Side-chain swaps in a minibinder against a Roseivivax cupin

The target was a cupin domain protein from Roseivivax, and the starting design was a helical minibinder of 92 residues.

Target sequence: MTTDPALVHQDAATAARTLNFTDDGVTPNNPDLPVLFFPDAIADGASSDQIEALYRSNGWHGTWTATVFDYEHYHPDAHEVLTVASGSASLRIGGRSGKVMAVNAGDVLILPGGIGHMRLDQTDDFAICGGYPPDQPHGTIIRAPDERNEDHIAQIAALSRPESDPVFGEDGPLVVLWGRARE

Starting design: SEAIALANLFNYAFGKYYDSGIKTLEDFKKFIEEQAKNYVKEKGADSSIISKVKSFSEKQKKELFERFKLAKKKNPPLEALGVKFVKELLKE

Backbone model:
């Protein structure tokens, strides 16, 4: 499970929200795996360095801290975790017909490969930390619709499911929820 | 924090830089100051970021320009101009 109770709110693991998005003709999204949203999973005042280190302690890698692109994009070759380190933003998840989600410091989003996402607005102090599963690369940026390739659909479907949650670790909610979605 | 604000400015400015045709450090210096002003006006950012950009040393401005050029060759540019880079830039 989590290794630092001062950093991770343990009760957030049971409060996951799941959202399903199917291919809308512009972004593939993911018909098999839901987006996972954990509001307020990370303690107030956690630094971006602490969040990135948390990902690495759970075997996730390729970590970064910046913002989210303000154009529609997806990753065909990797799942992605995003944790808000400071400030707030409105993100559109799941393409043009998806959901506009308000995100604030401490919130965690887990995006299966293929999920369209873009930033609609943000505060000037907004920072978000990203990372990728141990067996997948830093996600390739595909700008939708212009760079969409139908071969991406098979690539997305072939992505392995992580054996650890990037925030909650081994046997965390990602492992349970994405395992259940298959079965 | 100041590093987060600058990373967000650089991301904003990189969007304008990509198709700008800027090839010299002198043009880049004018560009980045102009973008700091535009960023404050368009995004409502704290105006202190303009003063911070103007205060960059010649070495810092050169390093920033080289990083913008590198980011243009790489994808994703956000990672290249992210918080870790800004922290390194500010230590100079």
């Amino acid at each position: 499970m989590t290794t630092d109770p001062a950093l991770v709110h343990q009760d957030a693991a049971t409060a996951a929200r799941t959202l399903n998005f199917t291919d809308d003709g512009v972004t593939p999204n993911n018909p098999d795996l839901p987006v996972l949203f954990f509001p307020d999973a990370i303690a107030d005042g956690a630094s971006s360095d602490q969040i990135e280190a948390l990902y690495r302690s759970n075997g996730w890698h390729g970590t970064w801290t910046a913002t989210v692109f303000d154009y529609e994009h997806y990753h065909p070759d990797a799942h992605e975790v995003l944790t808000v380190a400071s400030g707030s933003a409105s993100l559109r998840i799941g393409g043009r017909s998806g959901k506009v989600m308000a995100v604030n410091a401490g919130d965690v989003l887990i995006l299966p490969g293929g999920i369209g996402h873009m930033r609609l607005d943000q505060t000037d102090d907004f920072a978000i930390c990203g990372g990728y599963p141990p067996d997948q690369p830093h996600g390739t940026i595909i700008r939708a619709p212009d760079e969409r390739n139908e071969d991406h659909i098979a690539q997305i479907a072939a992505l392995s499911r992580p054996e650890s949650d990037p925030v909650f670790g081994e046997d965390g909610p990602l492992v349970v929820l994405w395992g259940r979605a298959r079965e | 924090s100041e590093a987060i604000a600058l990373a967000n400015l650089f991301n904003y400015a990189f969007g304008k830089y990509y198709d700008s045709g800027i090839k010299t450090l002198e043009d880049f210096k004018k560009f980045i100051e102009e973008q700091a002003k535009n960023y404050v006006k368009e995004k409502g950012a704290d105006s202190s970021i303009i003063s911070k950009v103007k205060s960059f040393s010649e070495k810092q401005k050169k390093e920033l320009f080289e990083r913008f050029k590198l980011a243009k060759k790489k994808n994703p540019p956000l990672e290249a101009l992210g918080v870790k880079f800004v922290k390194e830039l500010l230590k100079e």

All structures and outcomes here came from computer prediction, not from experiment.

The binder's first helix lay against target T67 and the stretch from Q122 to A127. Binder residues 76 to 79 covered target W64, F69 and H138, while the last helix met target T65 and E52. Each candidate carried a few swaps in the binder and was compared with the template, the best design up to that point.

1. The first candidate changed L to F at position 78, V to T at 83 and K to H at 84. L78 had packed on target T67 and F69, V83 had paired backbones with target T65, and K84 had formed a salt bridge with target E52. Predicted affinity was lower. No reliable pose emerged, but a mostly neutral histidine would probably replace lysine poorly beside a carboxylate.

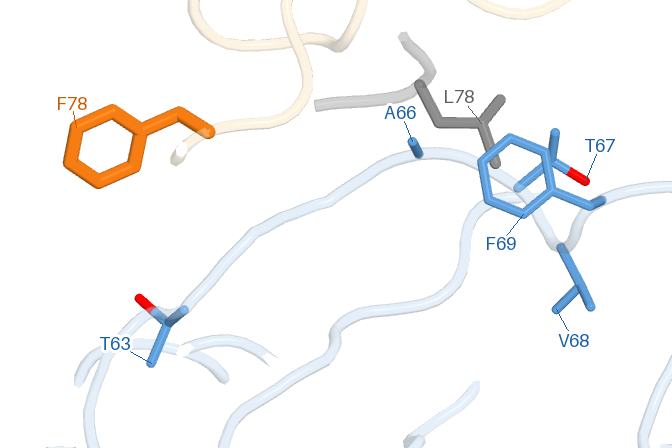
L to F at position 78, overlaid on the template's pose near target T67 and F69, with the old side chain gray, the new one orange and target residues blue. These views use one predicted model apiece and draw its polar contacts as dashes; the discussion ignores those that don't recur across predictions.

2. Next came N to M at position 8 and Y to N at 39. N8 had hydrogen-bonded to target Q122 and the backbone of D124 and F126, whereas Y39 only grazed target D124. The candidate scored far below the template. Its placement was uncertain, though methionine lacks the amide that made those bonds.

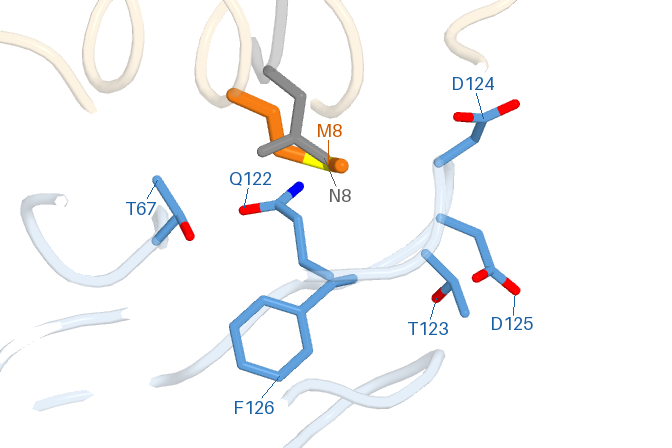
N to M at position 8, beside target Q122, D124 and F126.

3. I to R at position 4 was paired with N to G at 11. I4 had rested on target D125 and A127, and N11 on target T67. The pair was expected to hurt badly. The model could not place this binder with confidence; glycine may have removed packing and loosened the first helix.

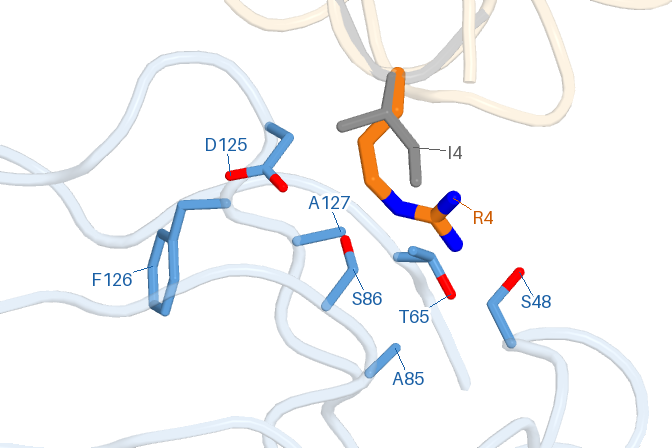
I to R at position 4, overlaid on the template's pose near target D125 and A127.

4. This candidate swapped G to H at position 82, a loop residue brushing target T65 and A66, and K to F at 84, the partner of target E52. Predicted affinity decreased sharply. Without a trustworthy pose, crowding at the former glycine and loss of the salt bridge both remained plausible causes.

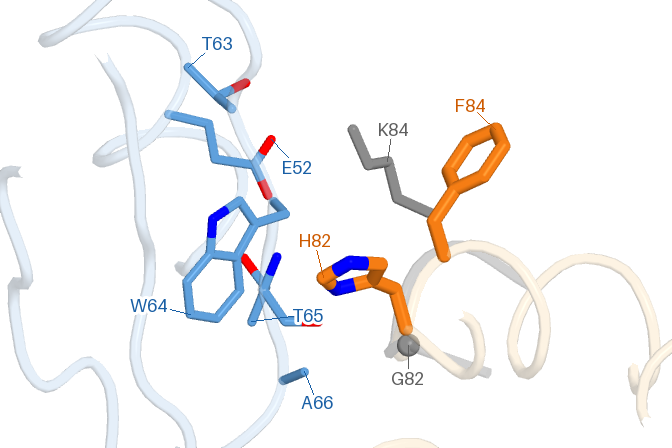
G to H at position 82 and K to F at 84, overlaid on the template's pose near target E52, T65 and A66.

5. N to F at position 8 replaced the amide bonded to the target backbone, and A to Y at 45 enlarged a residue at the fringe of target D124. Together they were expected to reduce affinity greatly. The binding mode was unresolved, but an aromatic ring seemed ill suited to the tight polar site of N8.

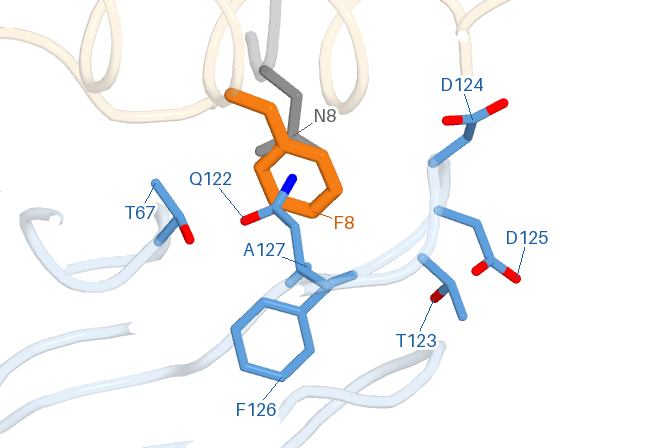
N to F at position 8, with target T67 and Q122 through A127.

6. N to R at position 8 came with E to I at 79. N8 had bonded to the target around F126, and E79 had packed on target W64 and H138, hydrogen-bonding to the latter. Predicted affinity was much lower, and no dependable pose was found. Arginine may have been too long, and isoleucine offered no polar group.

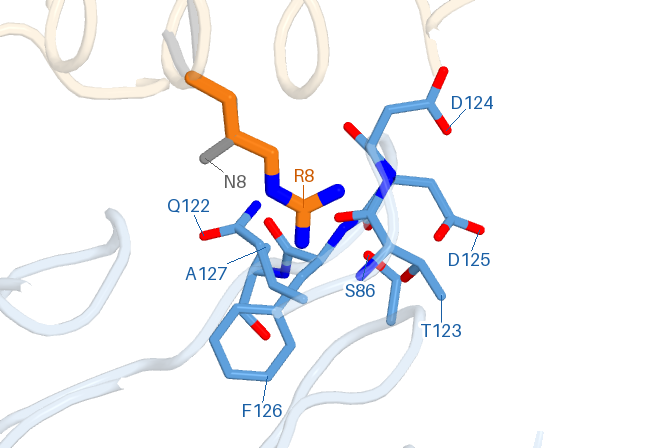
N to R at position 8, overlaid on the template's pose near target Q122, D124 and F126.

7. The swaps here were N to D at position 11, which lay on target T67, and Y to F at 39, which scarcely reached target D124. The candidate scored below the template. Its pose was doubtful, but a charge at 11 may have been costly to bury.

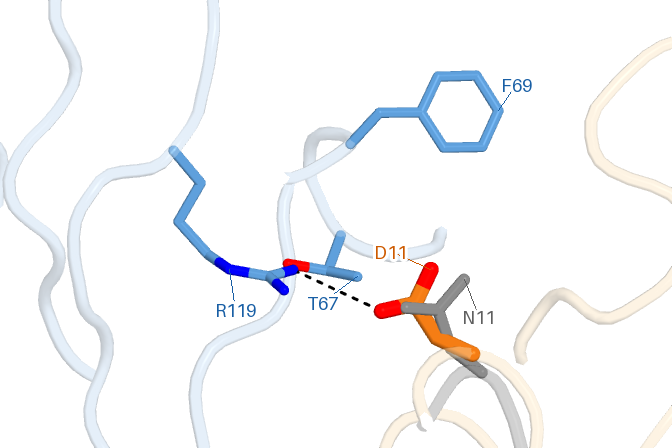
N to D at position 11, near target T67, F69 and R119.

8. This candidate combined A to K at position 5, N to E at 8 and E to N at 79. A5 had skimmed target D124, while N8 and E79 had hydrogen-bonded to the target's F126 backbone and H138, respectively. Predicted affinity fell steeply. No contacts could be trusted, though altered reach at 8 and 79 could have broken those bonds.

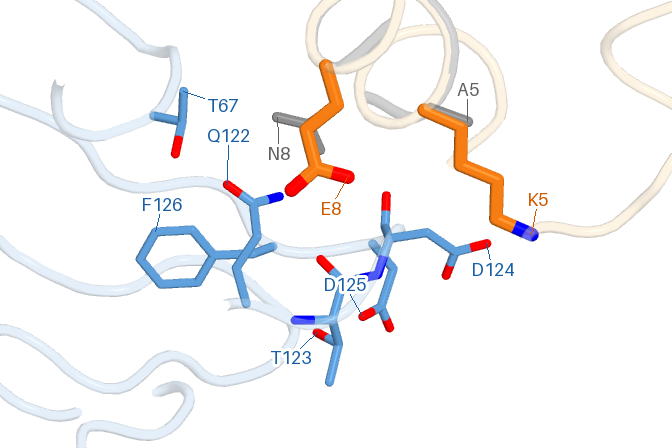
N to E at position 8 and A to K at 5, overlaid on the template's pose near target Q122, D124 and F126.

9. P to N at position 76, V to I at 83 and K to Q at 84 altered the residues touching target H138, T65 and E52, respectively. The set was expected to hurt considerably. The complex was too uncertain to single out a cause, although the lysine's charge was again gone.

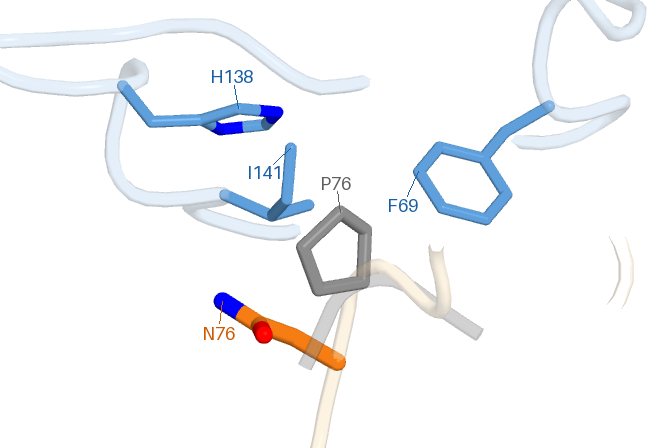
P to N at position 76, overlaid on the template's pose near target F69, H138 and I141.

10. In the last helix, K to I at position 84 accompanied K to P at 87. K84 had bonded to target E52 and the T63 backbone; K87 had only glanced off target D49. The candidate scored far below the template and had no convincing pose. Besides the missing salt bridge, proline probably disrupted the helix.

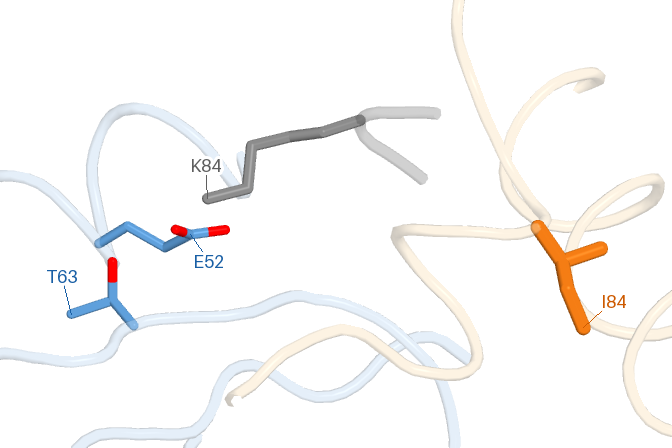
K to I at position 84, overlaid on the template's pose near target E52 and T63.

11. N to K at position 8 was combined with P to D at 77. N8 had bonded to target Q122 and nearby backbone, and P77 had packed on target F69. Predicted affinity was far lower. No pose was firm, but lysine may have overfilled its site, and aspartate would pack poorly on an aromatic ring.

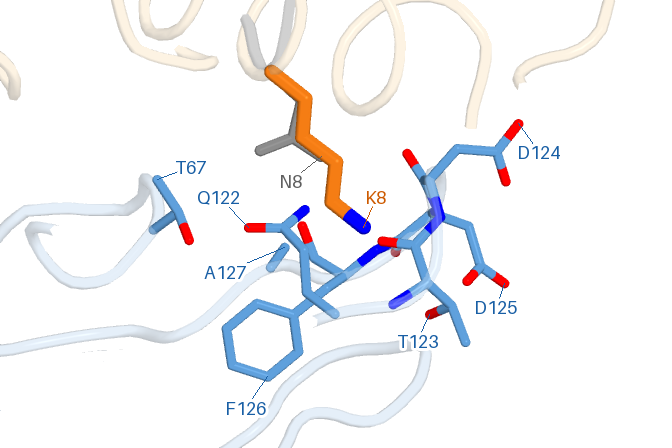
N to K at position 8, overlaid on the template's pose near target Q122, D124 and F126.

12. The next swaps were P to T at position 76 and E to Q at 79. Both old residues had touched target H138, and E79 also lay on target W64. Predicted affinity increased, and this candidate became the template. T76 made no consistent contact, while Q79 stayed on W64 and hydrogen-bonded to the target's G62 backbone, perhaps because an amide can donate where a carboxylate cannot. Binder N8 lost its bond to target Q122 but packed on T67, binder N11 reached target F69, and binder K43 formed a salt bridge with target D70. Neither swap could be credited alone.

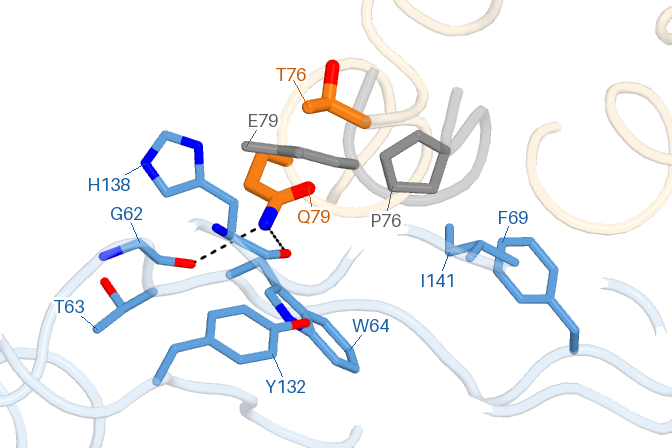
E to Q at position 79 and P to T at 76, near target G62, W64 and H138.

13. N to I at position 75 was tried with Q to Y at 79. The old residues had hydrogen-bonded to the target backbone at I141 and G62, respectively. The pair was expected to reduce affinity substantially. I75 lost steady contact, and Y79 packed on target W64, A66 and F69 and bonded to the T67 backbone. The pose shifted, parting binder K43 from target D70 and binder P77 from target F69. The contacts gained apparently did not make up for those lost.

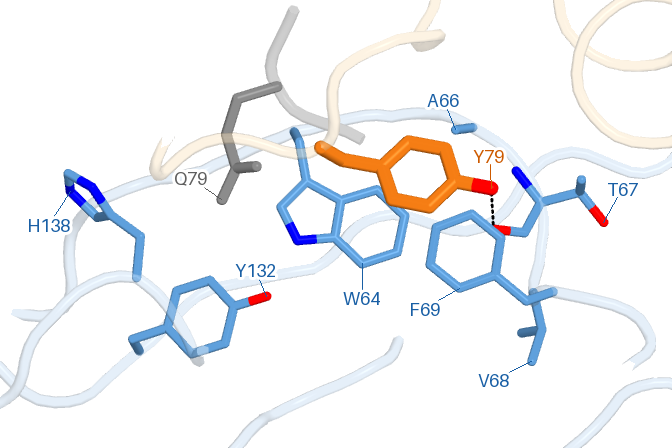
Q to Y at position 79, among target W64, A66, T67 and F69.

14. This candidate changed N to D at position 8, N to H at 11 and L to A at 78. N8 had touched target T67 and F126, N11 target T67 and F69, and L78 target W64 and F69. Predicted affinity was essentially unchanged, so the template stayed. D8 hydrogen-bonded to target T67 and formed a salt bridge with R119, while H11 kept only F69 and A78 only W64. Gains may have offset losses, and aspartate's similarity in size to asparagine probably made it tolerable.

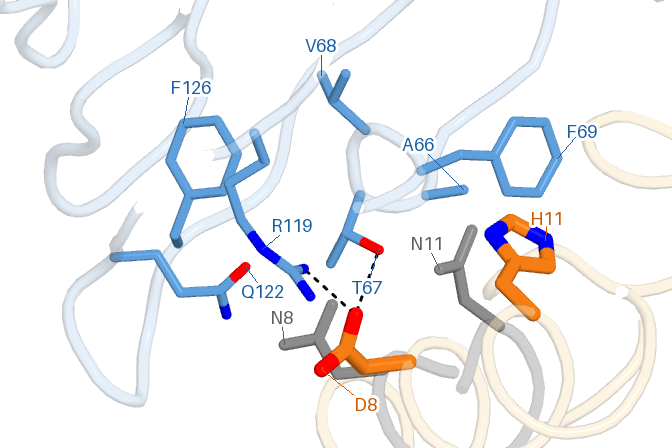
N to D at position 8 and N to H at 11, near target T67, F69 and R119.

15. N to M at position 11 came with I to V at 49 and L to P at 78. N11 had lain on target T67 and F69, L78 on target W64 and F69, and I49 had no regular contact. The candidate scored far above the template and replaced it. M11 spread over target A66, T67 and F69, and binder F14 also reached F69. P78 kept W64, and V49 stayed off the interface. Methionine plausibly filled a nonpolar patch, and proline may have steadied the start of its helix, but their shares could not be separated.

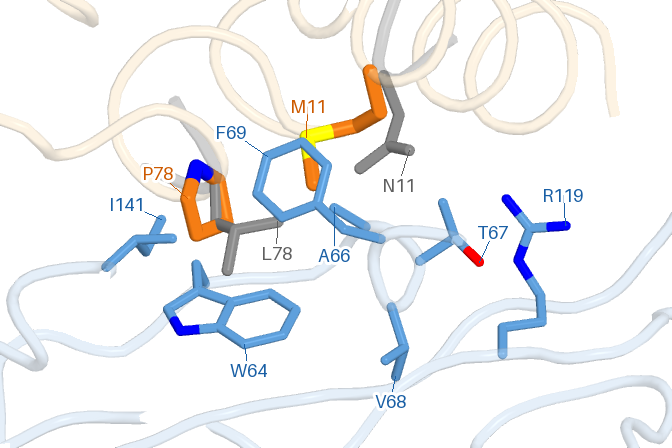
N to M at position 11 and L to P at 78, near target W64, A66, T67 and F69.

16. P to W at position 77 was paired with Q to I at 79. P77 had packed on target F69 and I141, and Q79 on target W64. Predicted affinity decreased markedly. W77 lay across target A66, T67 and F69, and I79 touched target G62, W64 and H138. Binder M11 lost target A66, suggesting that tryptophan competed for the same surface.

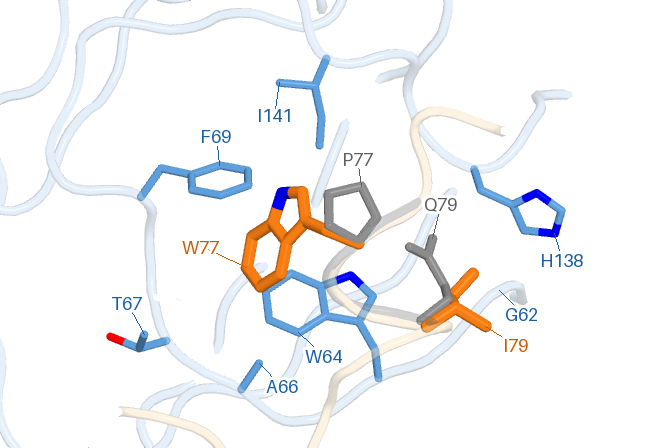
Q to I at position 79 and P to W at 77, near target W64, A66, F69 and H138.

17. M to V at position 11 was joined by N to V at 75. M11 had covered target A66, T67 and F69, and N75 had packed on target T140 and I141, bonding to the I141 backbone. These swaps were expected to hurt greatly. V11 no longer reached A66, and V75 merely packed on I141. Valine was probably too short at one site and lacked the hydrogen-bonding group at the other.

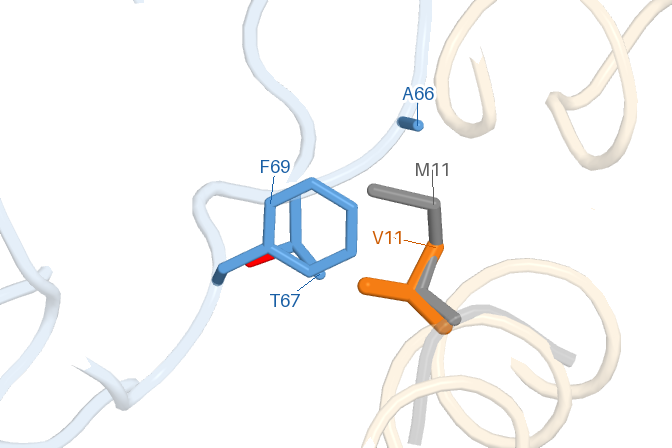
M to V at position 11, beside target A66, T67 and F69.

The best design overall was candidate 15, with a confidently modelled interface and a predicted affinity far higher than the start's. It carried N to M at 11, I to V at 49, P to T at 76, L to P at 78 and E to Q at 79.

Final design: SEAIALANLFMYAFGKYYDSGIKTLEDFKKFIEEQAKNYVKEKGADSSVISKVKSFSEKQKKELFERFKLAKKKNTPPQALGVKFVKELLKE

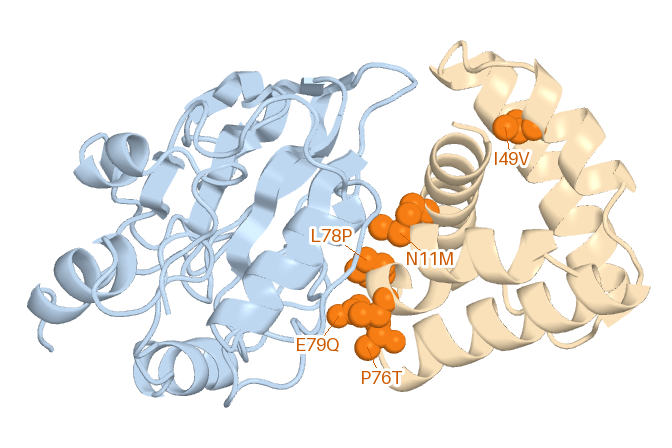
The whole final complex, with the target pale blue, the binder pale orange and side chains that differ from the start as orange spheres.

Since swaps always came in groups, each preference was an inference. The predictions favored nonpolar cover for the target's W64 to F69 surface: a long, flexible M11, an aromatic F14 and compact prolines at binder positions 77 and 78, with a neutral Q79 on target W64. Binder I4 packed on target D125 and A127, and binder V83 paired backbones with target T65.

Around that core, they favored a short polar residue at binder position 8 (asparagine, or possibly aspartate) and an amide at 75 for the target's I141 backbone. Binder K84 and K43 supplied positive charges for target E52 and D70, and binder Y18 hydrogen-bonded to target E147. The predictions argued against long or bulky residues at binder position 8, glycine, aspartate or valine at 11, aspartate or tryptophan at 77, isoleucine or tyrosine at 79, and giving up N75 or K84.